The target was a death domain-containing protein from Amphimedon queenslandica.

Target sequence: MAASKNLPTELLLSSSQLTIDQLFYVADLLERCGFPQTRWYELGLTVGLHKDTLDAIKRDNDTTDDCLTEFLSKWLSRADSVDSKGGATFNSLSDALKSMNENAVVEKLDSIPVVQDSVQDW

Starting nanobody (VHH), numbered sequentially along the chain: QVQLQESGGGLVQPGSSLRLSCAASGFSLKYYGMHWVRQAPGKGPEWVSSISGKGDTTNYATSVKGRFSISRDNPSKTLYLQMNSLRPEDSAVYYCARDYNYDADEGIDGLDYRGQGTQVTVSS

Here is the predicted structure of the unmutated complex.
């Protein structure tokens, strides 16, 4: 049952490696925290993706939304120099956002409750 | 905080139509698959229908296929279920529920939130 592993317990630990299965959950978190999606390219550079990778994403996708999704895919796959920036973790995401002066986003990200269960009763 | 609120239920005669709505708040609807699940008195939950985050994939239980239509409006954070040709066996509380995943597989496993439900009663 592929969906039985859909509670993201690894997201509960700020140093745990995030995985590709958590792509849209991370996208939602960034949106809820007020991350300006137009800054996806700068965030990509900051978390260790190379310019050539980000240029290809920009060239191959029509919308900012699709570019953000592809950036997150490469980051979660630990492409380029992502590991040298701490891997794909909440800690490294928070650090990158701080270095970009997105302090309000960081504050909200740090305050999000990390425990979530599947519906048990109907 | 994630909230889902269903509306549009009621008491109708067999053969009637109803349109259920589900208002979502506290998350961006477009990132999640969404489901309708129903539960009749004394019975377990029955998965009815699902739709992917973009709405490009829809699935239906055999018992409702051809009669029910799921849709979503992501800008307004609203999920819909159009129910046509209603039968007495469709009588249940209908819940909207969020899938953890963008891809909305069949079934009720992996649903992380639901609303309070809206009652649909089909009787002569």
């Amino acid at each position: 049952m592929a969906a039985s592993k859909n509670l993201p317990t690894e997201l509960l630990l700020s140093s745990s490696q995030l995985t590709i299965d958590q792509l849209f959950y991370v996208a939602d978190l960034l949106e809820r925290c007020g991350f300006p999606q137009t800054r996806w390219y700068e965030l990509g550079l900051t978390v260790g993706l190379h310019k050539d990778t980000l240029d290809a994403i920009k060239r191959d996708n029509d919308t900012t939304d699709d570019c953000l999704t592809e950036f997150l895919s490469k980051w979660l796959s630990r492409a380029d120099s992502v590991d040298s920036k701490g891997g794909a973790t909440f800690n490294s995401l928070s650090d990158a956002l701080k270095s970009m002066n997105e302090n309000a986003v960081v504050e909200k990200l740090d305050s999000i409750p990390v425990v979530q269960d599947s519906v048990q009763d109907w | 905080q994630v909230q889902l609120q269903e509306s549009g239920g009621g008491l109708v005669q067999p053969g009637s139509s109803l349109r259920l709505s589900c208002a979502a708040s506290g998350f961006s609807l477009k990132y999640y698959g969404m489901h309708w699940v129903r539960q009749a008195p004394g019975k377990g939950p029955e998965w009815v229908s699902s739709i992917s985050g973009k709405g490009d994939t829809t699935n239906y239980a055999t018992s409702v296929k051809g009669r029910f239509s799921i849709s979503r409006d992501n800008p307004s954070k609203t999920l819909y279920l159009q129910m046509n040709s209603l039968r007495p066996e469709d009588s249940a509380v209908y819940y909207c529920a969020r899938d953890y995943n963008y891809d909305a597989d069949e079934g009720i496993d992996g649903l992380d939130y639901r609303g309070q439900g809206t009652q649909v009663t089909v009787s002569s």

All structures and effects on binding described here were computed predictions, not measurements.

## Mutant 1: p.Asp112Thr

The binder's CDR3 mutation p.Asp112Thr left predicted binding essentially unchanged. Asp112 had donated or accepted a hydrogen bond with target Gln116, whereas threonine only grazed target Leu7, Ser118 and Gln120. Giving up both the charge and the bond cost little, which suggests that aspartate contributed little here. The starting sequence remained the working design.

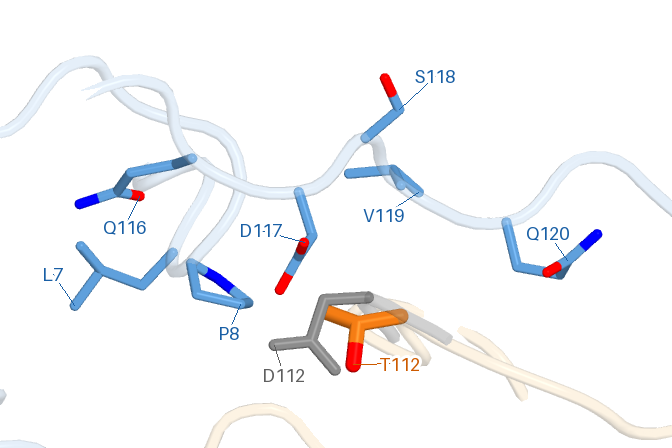
Binder p.Asp112Thr near target Leu7, Gln116, Ser118 and Gln120, with the old side chain gray, the new one orange and target residues blue. The close-ups each come from a single predicted structure, whose polar contacts are dashed; only those that persist from model to model count as bonds in the text.

## Mutant 2: p.Tyr32Ile

With p.Tyr32Ile in CDR1, predicted binding was greatly reduced. Binder Tyr32 had both rested against target Asp28 and hydrogen-bonded to it. Isoleucine is shorter, branched and unable to form side-chain hydrogen bonds, so it probably could not take over that role. The mutant could not be placed reliably on the target and was dropped.

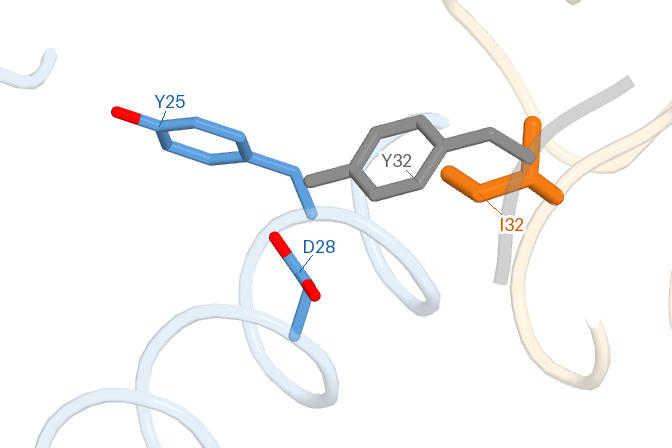
Binder p.Tyr32Ile beside target Tyr25 and Asp28.

## Mutant 3: p.Ser28Ile and p.Asp112Asn

Combining p.Ser28Ile in CDR1 with p.Asp112Asn in CDR3 improved predicted binding, and both entered the working design. Binder Ile28 lost serine's hydrogen bond to target Glu31 but kept the backbone bond to target Asp28. Its larger side chain lay against target Asp28, Glu31 and Arg32. Charged residues have hydrocarbon stems, so even a polar helix can offer a surface for a nonpolar group. Binder Asn112 lost the bond to target Gln116 and only skimmed that loop. The added packing is a plausible source of the gain, although neither mutation was tested alone.

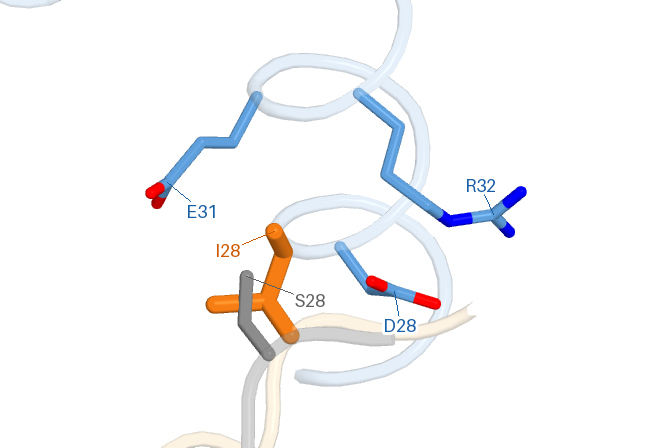
Binder p.Ser28Ile with target Asp28, Glu31 and Arg32.

## Mutant 4: p.Tyr31Arg and p.Asn112Asp

The pair p.Tyr31Arg and p.Asn112Asp ranked far lower than the working design and was discarded. In CDR1, Tyr31 had nestled against target Phe24, Ala27, Asp28 and Glu31, with hydrogen bonds to Glu31 and Gln37. Arginine might seem suited to those acidic neighbours, but its flexible chain lacks the broad face of an aromatic ring. No dependable binding mode emerged, and the return to aspartate at binder position 112 may have shared the blame.

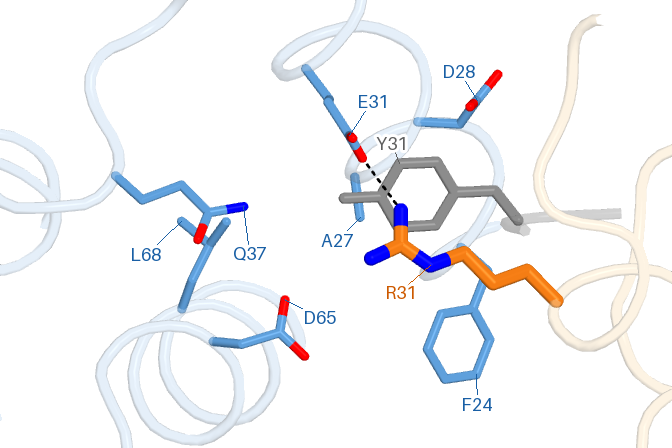
Binder p.Tyr31Arg among target Phe24, Ala27, Asp28, Glu31 and Gln37.

## Mutant 5: p.Tyr102Ser and p.Asp103Tyr

The adjacent CDR3 mutations p.Tyr102Ser and p.Asp103Tyr were predicted to be beneficial and were carried forward. Binder Ser102 still touched target Phe24, as tyrosine had, while position 103 made no consistent contact before or after.

The differences lay elsewhere. Binder Arg98 gained a salt bridge to target Asp117, binder Asn101 met target Phe24, and binder Leu111 switched its backbone pairing from target Val119 to Gln120. Framework Gln39 and Arg114 lost contact with target Trp122 and Val119, respectively. The pair may have let CDR3 settle differently, but the effect could not be assigned to either mutation.

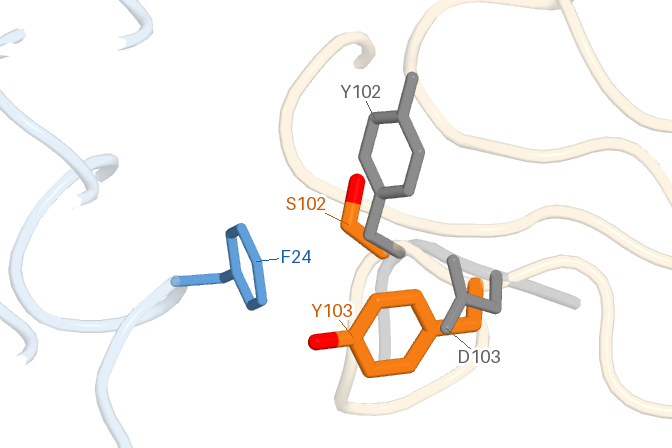
Binder p.Tyr102Ser and p.Asp103Tyr with target Phe24.

## Mutant 6: p.Asp99Gly and p.Asn112Asp

Together, p.Asp99Gly and p.Asn112Asp had a negative predicted effect, and neither was kept. In the working design, Asn112 now lay against target Asp117 and hydrogen-bonded to it. Aspartate made only glancing contact, as might be expected when an amide donor gives way to a like charge. Binder position 99 had no regular partner with either residue, though glycine could have loosened CDR3.

The binder also shifted. Its Lys30 and Lys54 lost salt bridges to target Glu31 and Asp66, and its Tyr31 lost the bond to target Gln37. New contacts from binder Gln39 and Tyr100 apparently did not compensate.

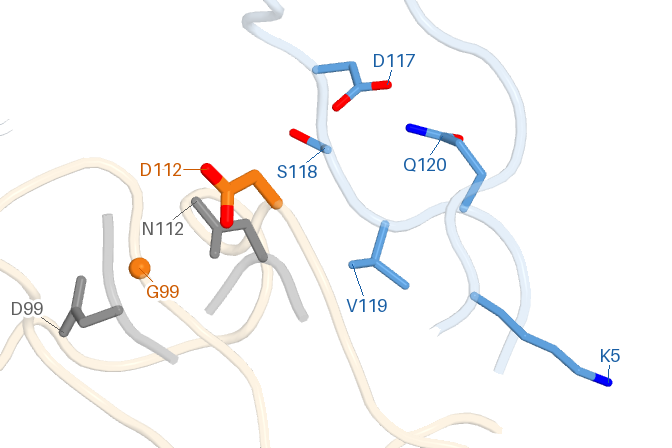
Binder p.Asn112Asp and p.Asp99Gly with target Lys5 and Asp117 through Gln120.

## Mutant 7: p.Phe27Asn and p.Ile28Asn

Predicted binding was sharply reduced by p.Phe27Asn with p.Ile28Asn, so the working design stood. Binder Phe27 had only brushed target Asp28 and Arg32, while binder Ile28 had lain along the helix. Small polar amides could have sacrificed both that packing and any support the phenyl ring gave to CDR1. Without a trustworthy model of the complex, these remained inferences.

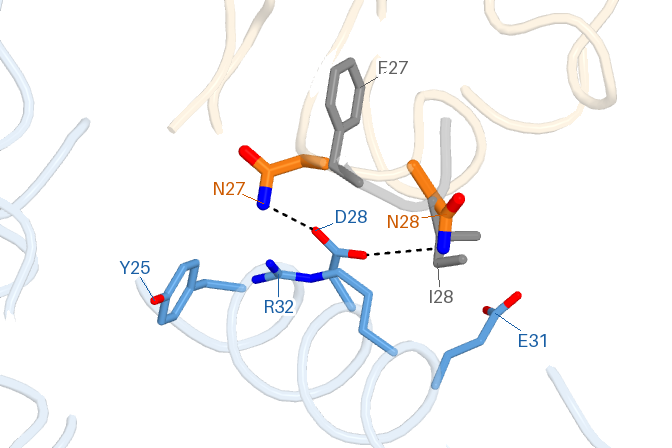
Binder p.Ile28Asn and p.Phe27Asn near target Tyr25, Asp28, Glu31 and Arg32.

## Mutant 8: p.Lys30Asn and p.Tyr31Ile

The CDR1 combination of p.Lys30Asn and p.Tyr31Ile was predicted to be strongly deleterious and was set aside. Binder Lys30 had formed salt bridges with target Glu31 and Asp65, for which asparagine has neither the charge nor the reach. Isoleucine kept binder position 31 hydrophobic but removed its ring and hydroxyl. Either loss could explain why the mutant found no convincing placement.

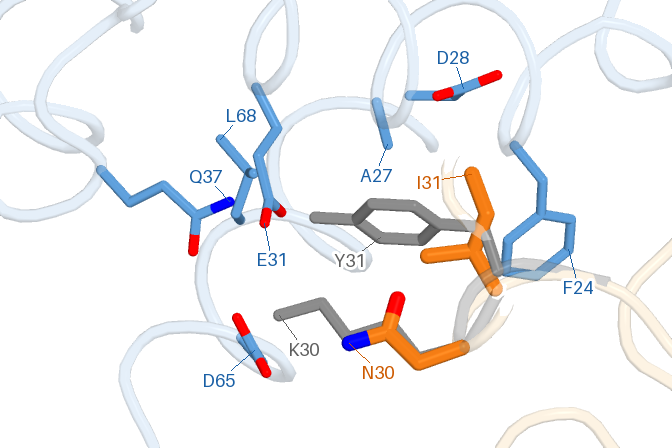
Binder p.Tyr31Ile and p.Lys30Asn laid onto the earlier design's pose, near target Phe24, Glu31, Gln37 and Asp65.

## Mutant 9: p.Ile28Ser and p.Asn112Asp

Restoring the starting residues through p.Ile28Ser and p.Asn112Asp gave a mutant that ranked lower and was not adopted. Binder Ser28 hydrogen-bonded to target Asp28 and Glu31 but lacked isoleucine's packing. Binder Asp112 lost the hydrogen bond to target Asp117, and the links from binder Arg98 to target Asp117 and from binder Leu111 to target Gln120 also disappeared. This agreed with mutant 3, again without separating the two positions.

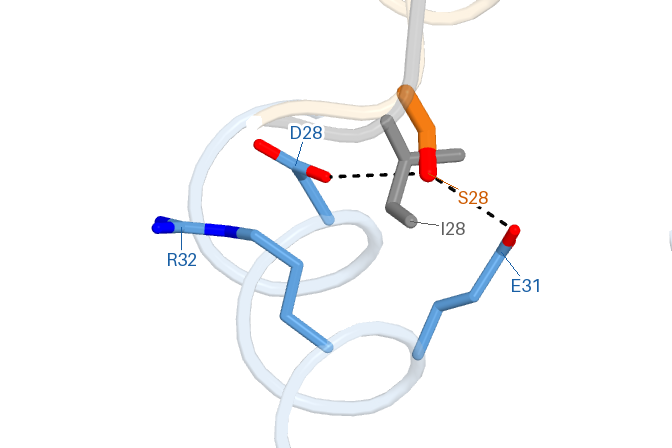
Binder p.Ile28Ser beside target Asp28, Glu31 and Arg32.

## Mutant 10: p.Lys30Asn and p.Leu111His

For p.Lys30Asn with p.Leu111His, the predicted effect was strongly negative, and both were rejected. The charge that paired with target Glu31 and Asp65 was again removed. In CDR3, Leu111 had bonded to the backbone of target Gln120 and leaned on target Trp122. Histidine retains the backbone groups, but its polar ring may have fitted poorly. The modelled complex was too uncertain to show which contacts survived.

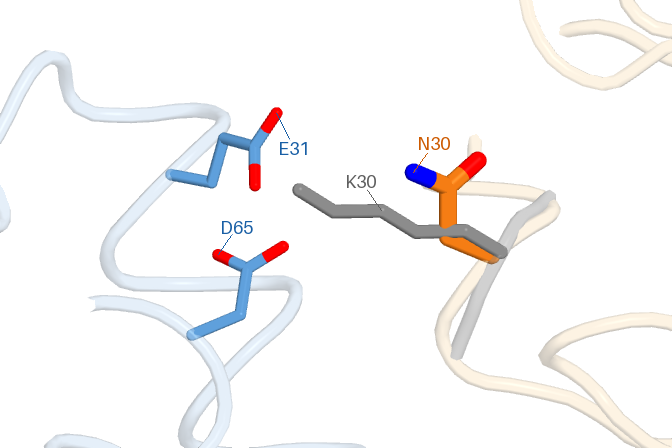
Binder p.Lys30Asn laid onto the earlier design's pose, with target Glu31 and Asp65.

## Mutant 11: p.Tyr31Asn and p.Asn112Tyr

The mutant carrying p.Tyr31Asn and p.Asn112Tyr ranked much lower, leaving the working design as it was. Asparagine can form hydrogen bonds, but it was probably too small to cover the helical surface beneath binder Tyr31. At binder position 112, a bulky ring replaced the amide that had engaged target Asp117. No reliable arrangement was obtained, and the two effects could not be disentangled.

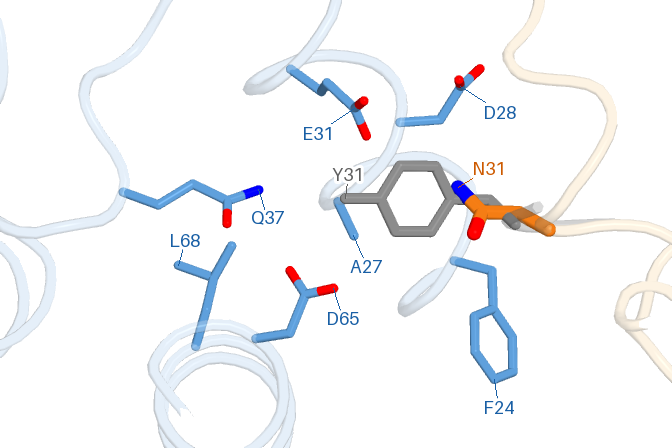
Binder p.Tyr31Asn among target Phe24, Ala27, Asp28, Glu31 and Gln37.

## Mutant 12: p.Tyr100Trp

Enlarging a CDR3 ring with p.Tyr100Trp reduced predicted binding, so tyrosine stayed. Binder Tyr100 had touched target Leu7 and Asp21. Tryptophan kept Asp21 but exchanged Leu7 for target Met1, and neighbouring binder Asn101 lost its contact with target Phe24. The larger ring may have displaced this part of the loop.

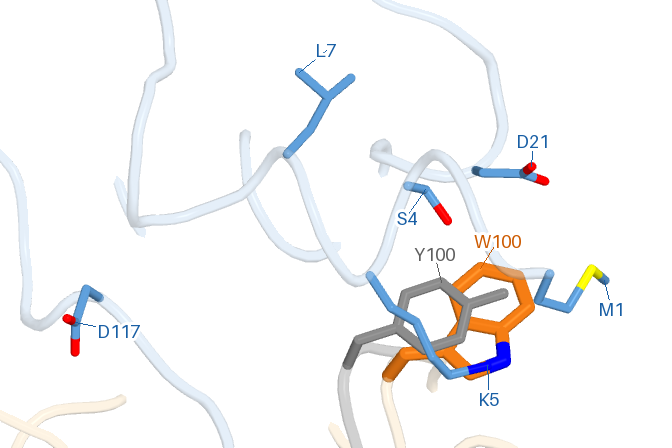
Binder p.Tyr100Trp with target Met1, Leu7 and Asp21.

## Mutant 13: p.Tyr100Leu

A smaller replacement, p.Tyr100Leu, was predicted to be deleterious and was also dropped. Leucine retained target Leu7 but not Asp21. Binder Asn101 again parted from target Phe24, although binder Asp109 gained a backbone hydrogen bond to target Lys5. With both a larger and a smaller residue faring worse, tyrosine's shape seemed the best match of those tried.

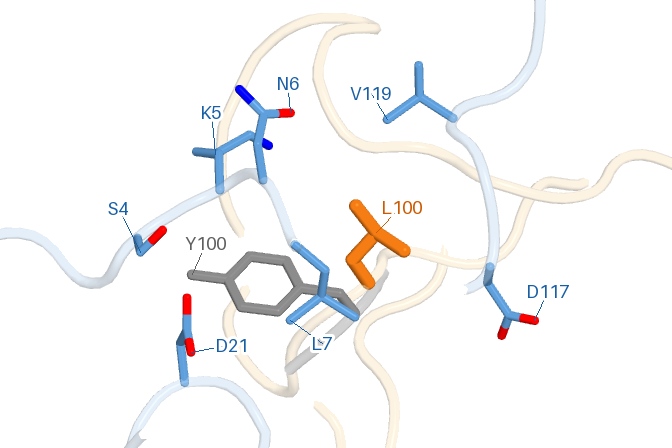
Binder p.Tyr100Leu with target Lys5, Leu7 and Asp21.

## Mutant 14: p.Asp99Glu

The conservative CDR3 mutation p.Asp99Glu ranked lower and was not retained. Neither side chain held a persistent contact with the target, so the contacts did not explain the result. An effect of the extra methylene on loop shape is possible, but was not shown.

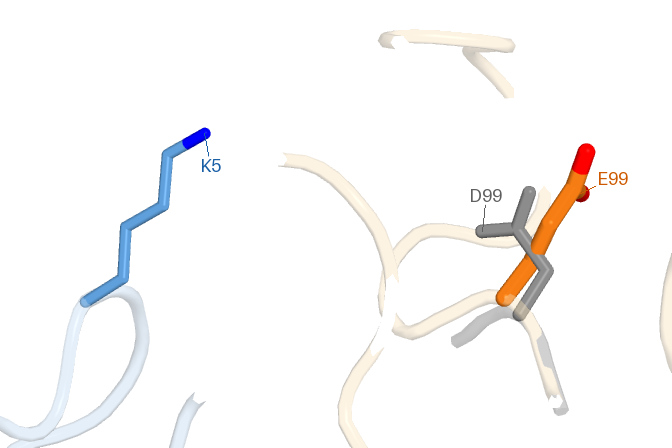
Binder p.Asp99Glu with target Lys5.

## Mutant 15: p.Tyr32Phe and p.Asn101Arg

Pairing p.Tyr32Phe with p.Asn101Arg greatly reduced predicted binding, and the working design was kept. Binder Phe32 sat against target Tyr25 and Asp28 but, lacking a hydroxyl, lost the hydrogen bond to Asp28. Binder Arg101 did not maintain asparagine's contact with target Phe24. Farther away, binder Arg98 lost its salt bridge to target Asp117, and binder Leu111 and Arg114 lost their links to target Gln120, though Arg114 gained a bond to the backbone of target Asp121. Either mutation could have caused this wider disturbance.

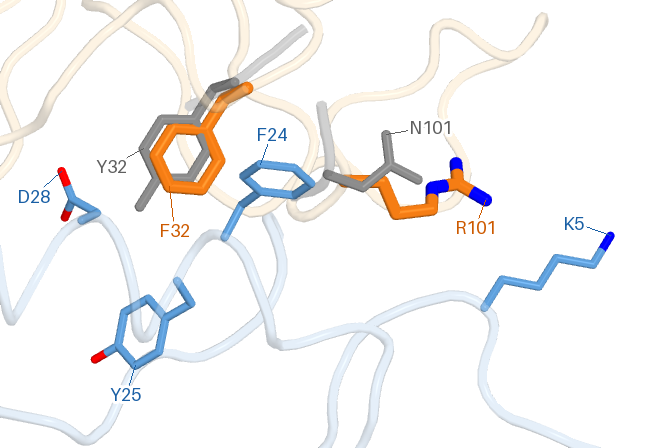
Binder p.Tyr32Phe and p.Asn101Arg with target Lys5, Phe24, Tyr25 and Asp28.

## Mutant 16: p.Tyr31Trp

The predicted effect of p.Tyr31Trp in CDR1 was positive, and it joined the working design. Tryptophan preserved the packing against target Phe24, Ala27 and Asp28 and a hydrogen bond to target Glu31. It gave up the bond to target Gln37 and the packing against Glu31, but reached target Asp65 and Leu68. Unlike arginine, isoleucine or asparagine, it offers an aromatic face together with a hydrogen-bond donor, and its wider coverage probably outweighed the losses.

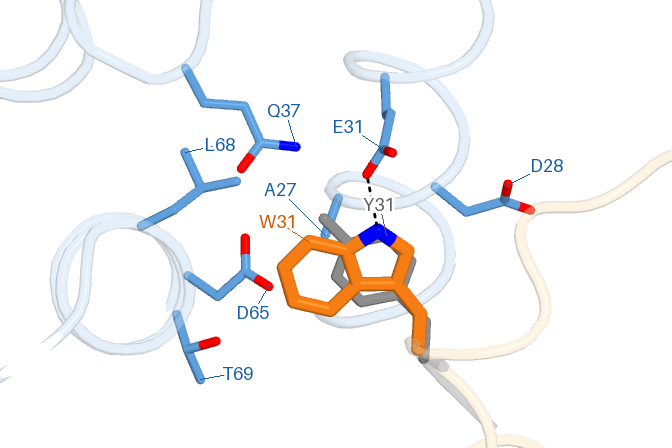
Binder p.Tyr31Trp among target Ala27, Asp28, Glu31, Gln37, Asp65 and Leu68.

## The final design

The best design carried p.Ser28Ile, p.Tyr31Trp, p.Tyr102Ser, p.Asp103Tyr and p.Asp112Asn. It ranked far higher than the starting nanobody, and its interface was predicted with confidence.

Final sequence: QVQLQESGGGLVQPGSSLRLSCAASGFILKWYGMHWVRQAPGKGPEWVSSISGKGDTTNYATSVKGRFSISRDNPSKTLYLQMNSLRPEDSAVYYCARDYNSYADEGIDGLNYRGQGTQVTVSS

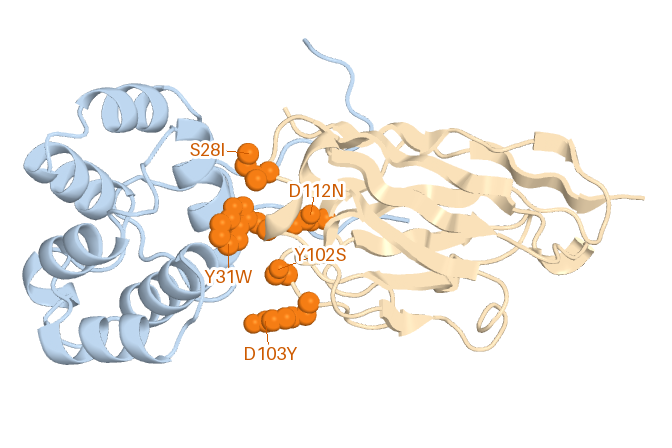
The whole final complex, with the target pale blue, the binder pale orange and side chains that differ from the start as orange spheres.

## What the predictions favor

Against the target's helices, the predictions favored a CDR1 that combined packing with polar bonds. This meant nonpolar isoleucine at position 28, positive lysine at 30 for target Glu31 and Asp65, a large aromatic donor at 31, and tyrosine at 32 for target Asp28. In CDR2, Lys54 added a salt bridge to target Asp66.

In CDR3, they favored Asp99, Tyr100 beside target Asp21, and Asn101, Ser102 and Tyr103, all of which touched target Phe24 in the final model. Target Asp117 was best served by the binder's positive Arg98 and neutral hydrogen-bonding Asn112 and Tyr113. Binder Leu111 paired with the backbone of target Gln120. Binder Val37, Pro45, Tyr95, Ala97, Ile108 and Arg114 surrounded target Trp122, though these positions were never varied.

Single mutations argued against isoleucine at binder position 32, glutamate at 99, and tryptophan or leucine at 100. Paired mutations, whose evidence is less specific, argued for avoiding a small polar residue at 28, loss of the charge at 30, a nonaromatic residue at 31, loss of the hydroxyl at 32, arginine at 101, and an acid at 112 next to target Asp117.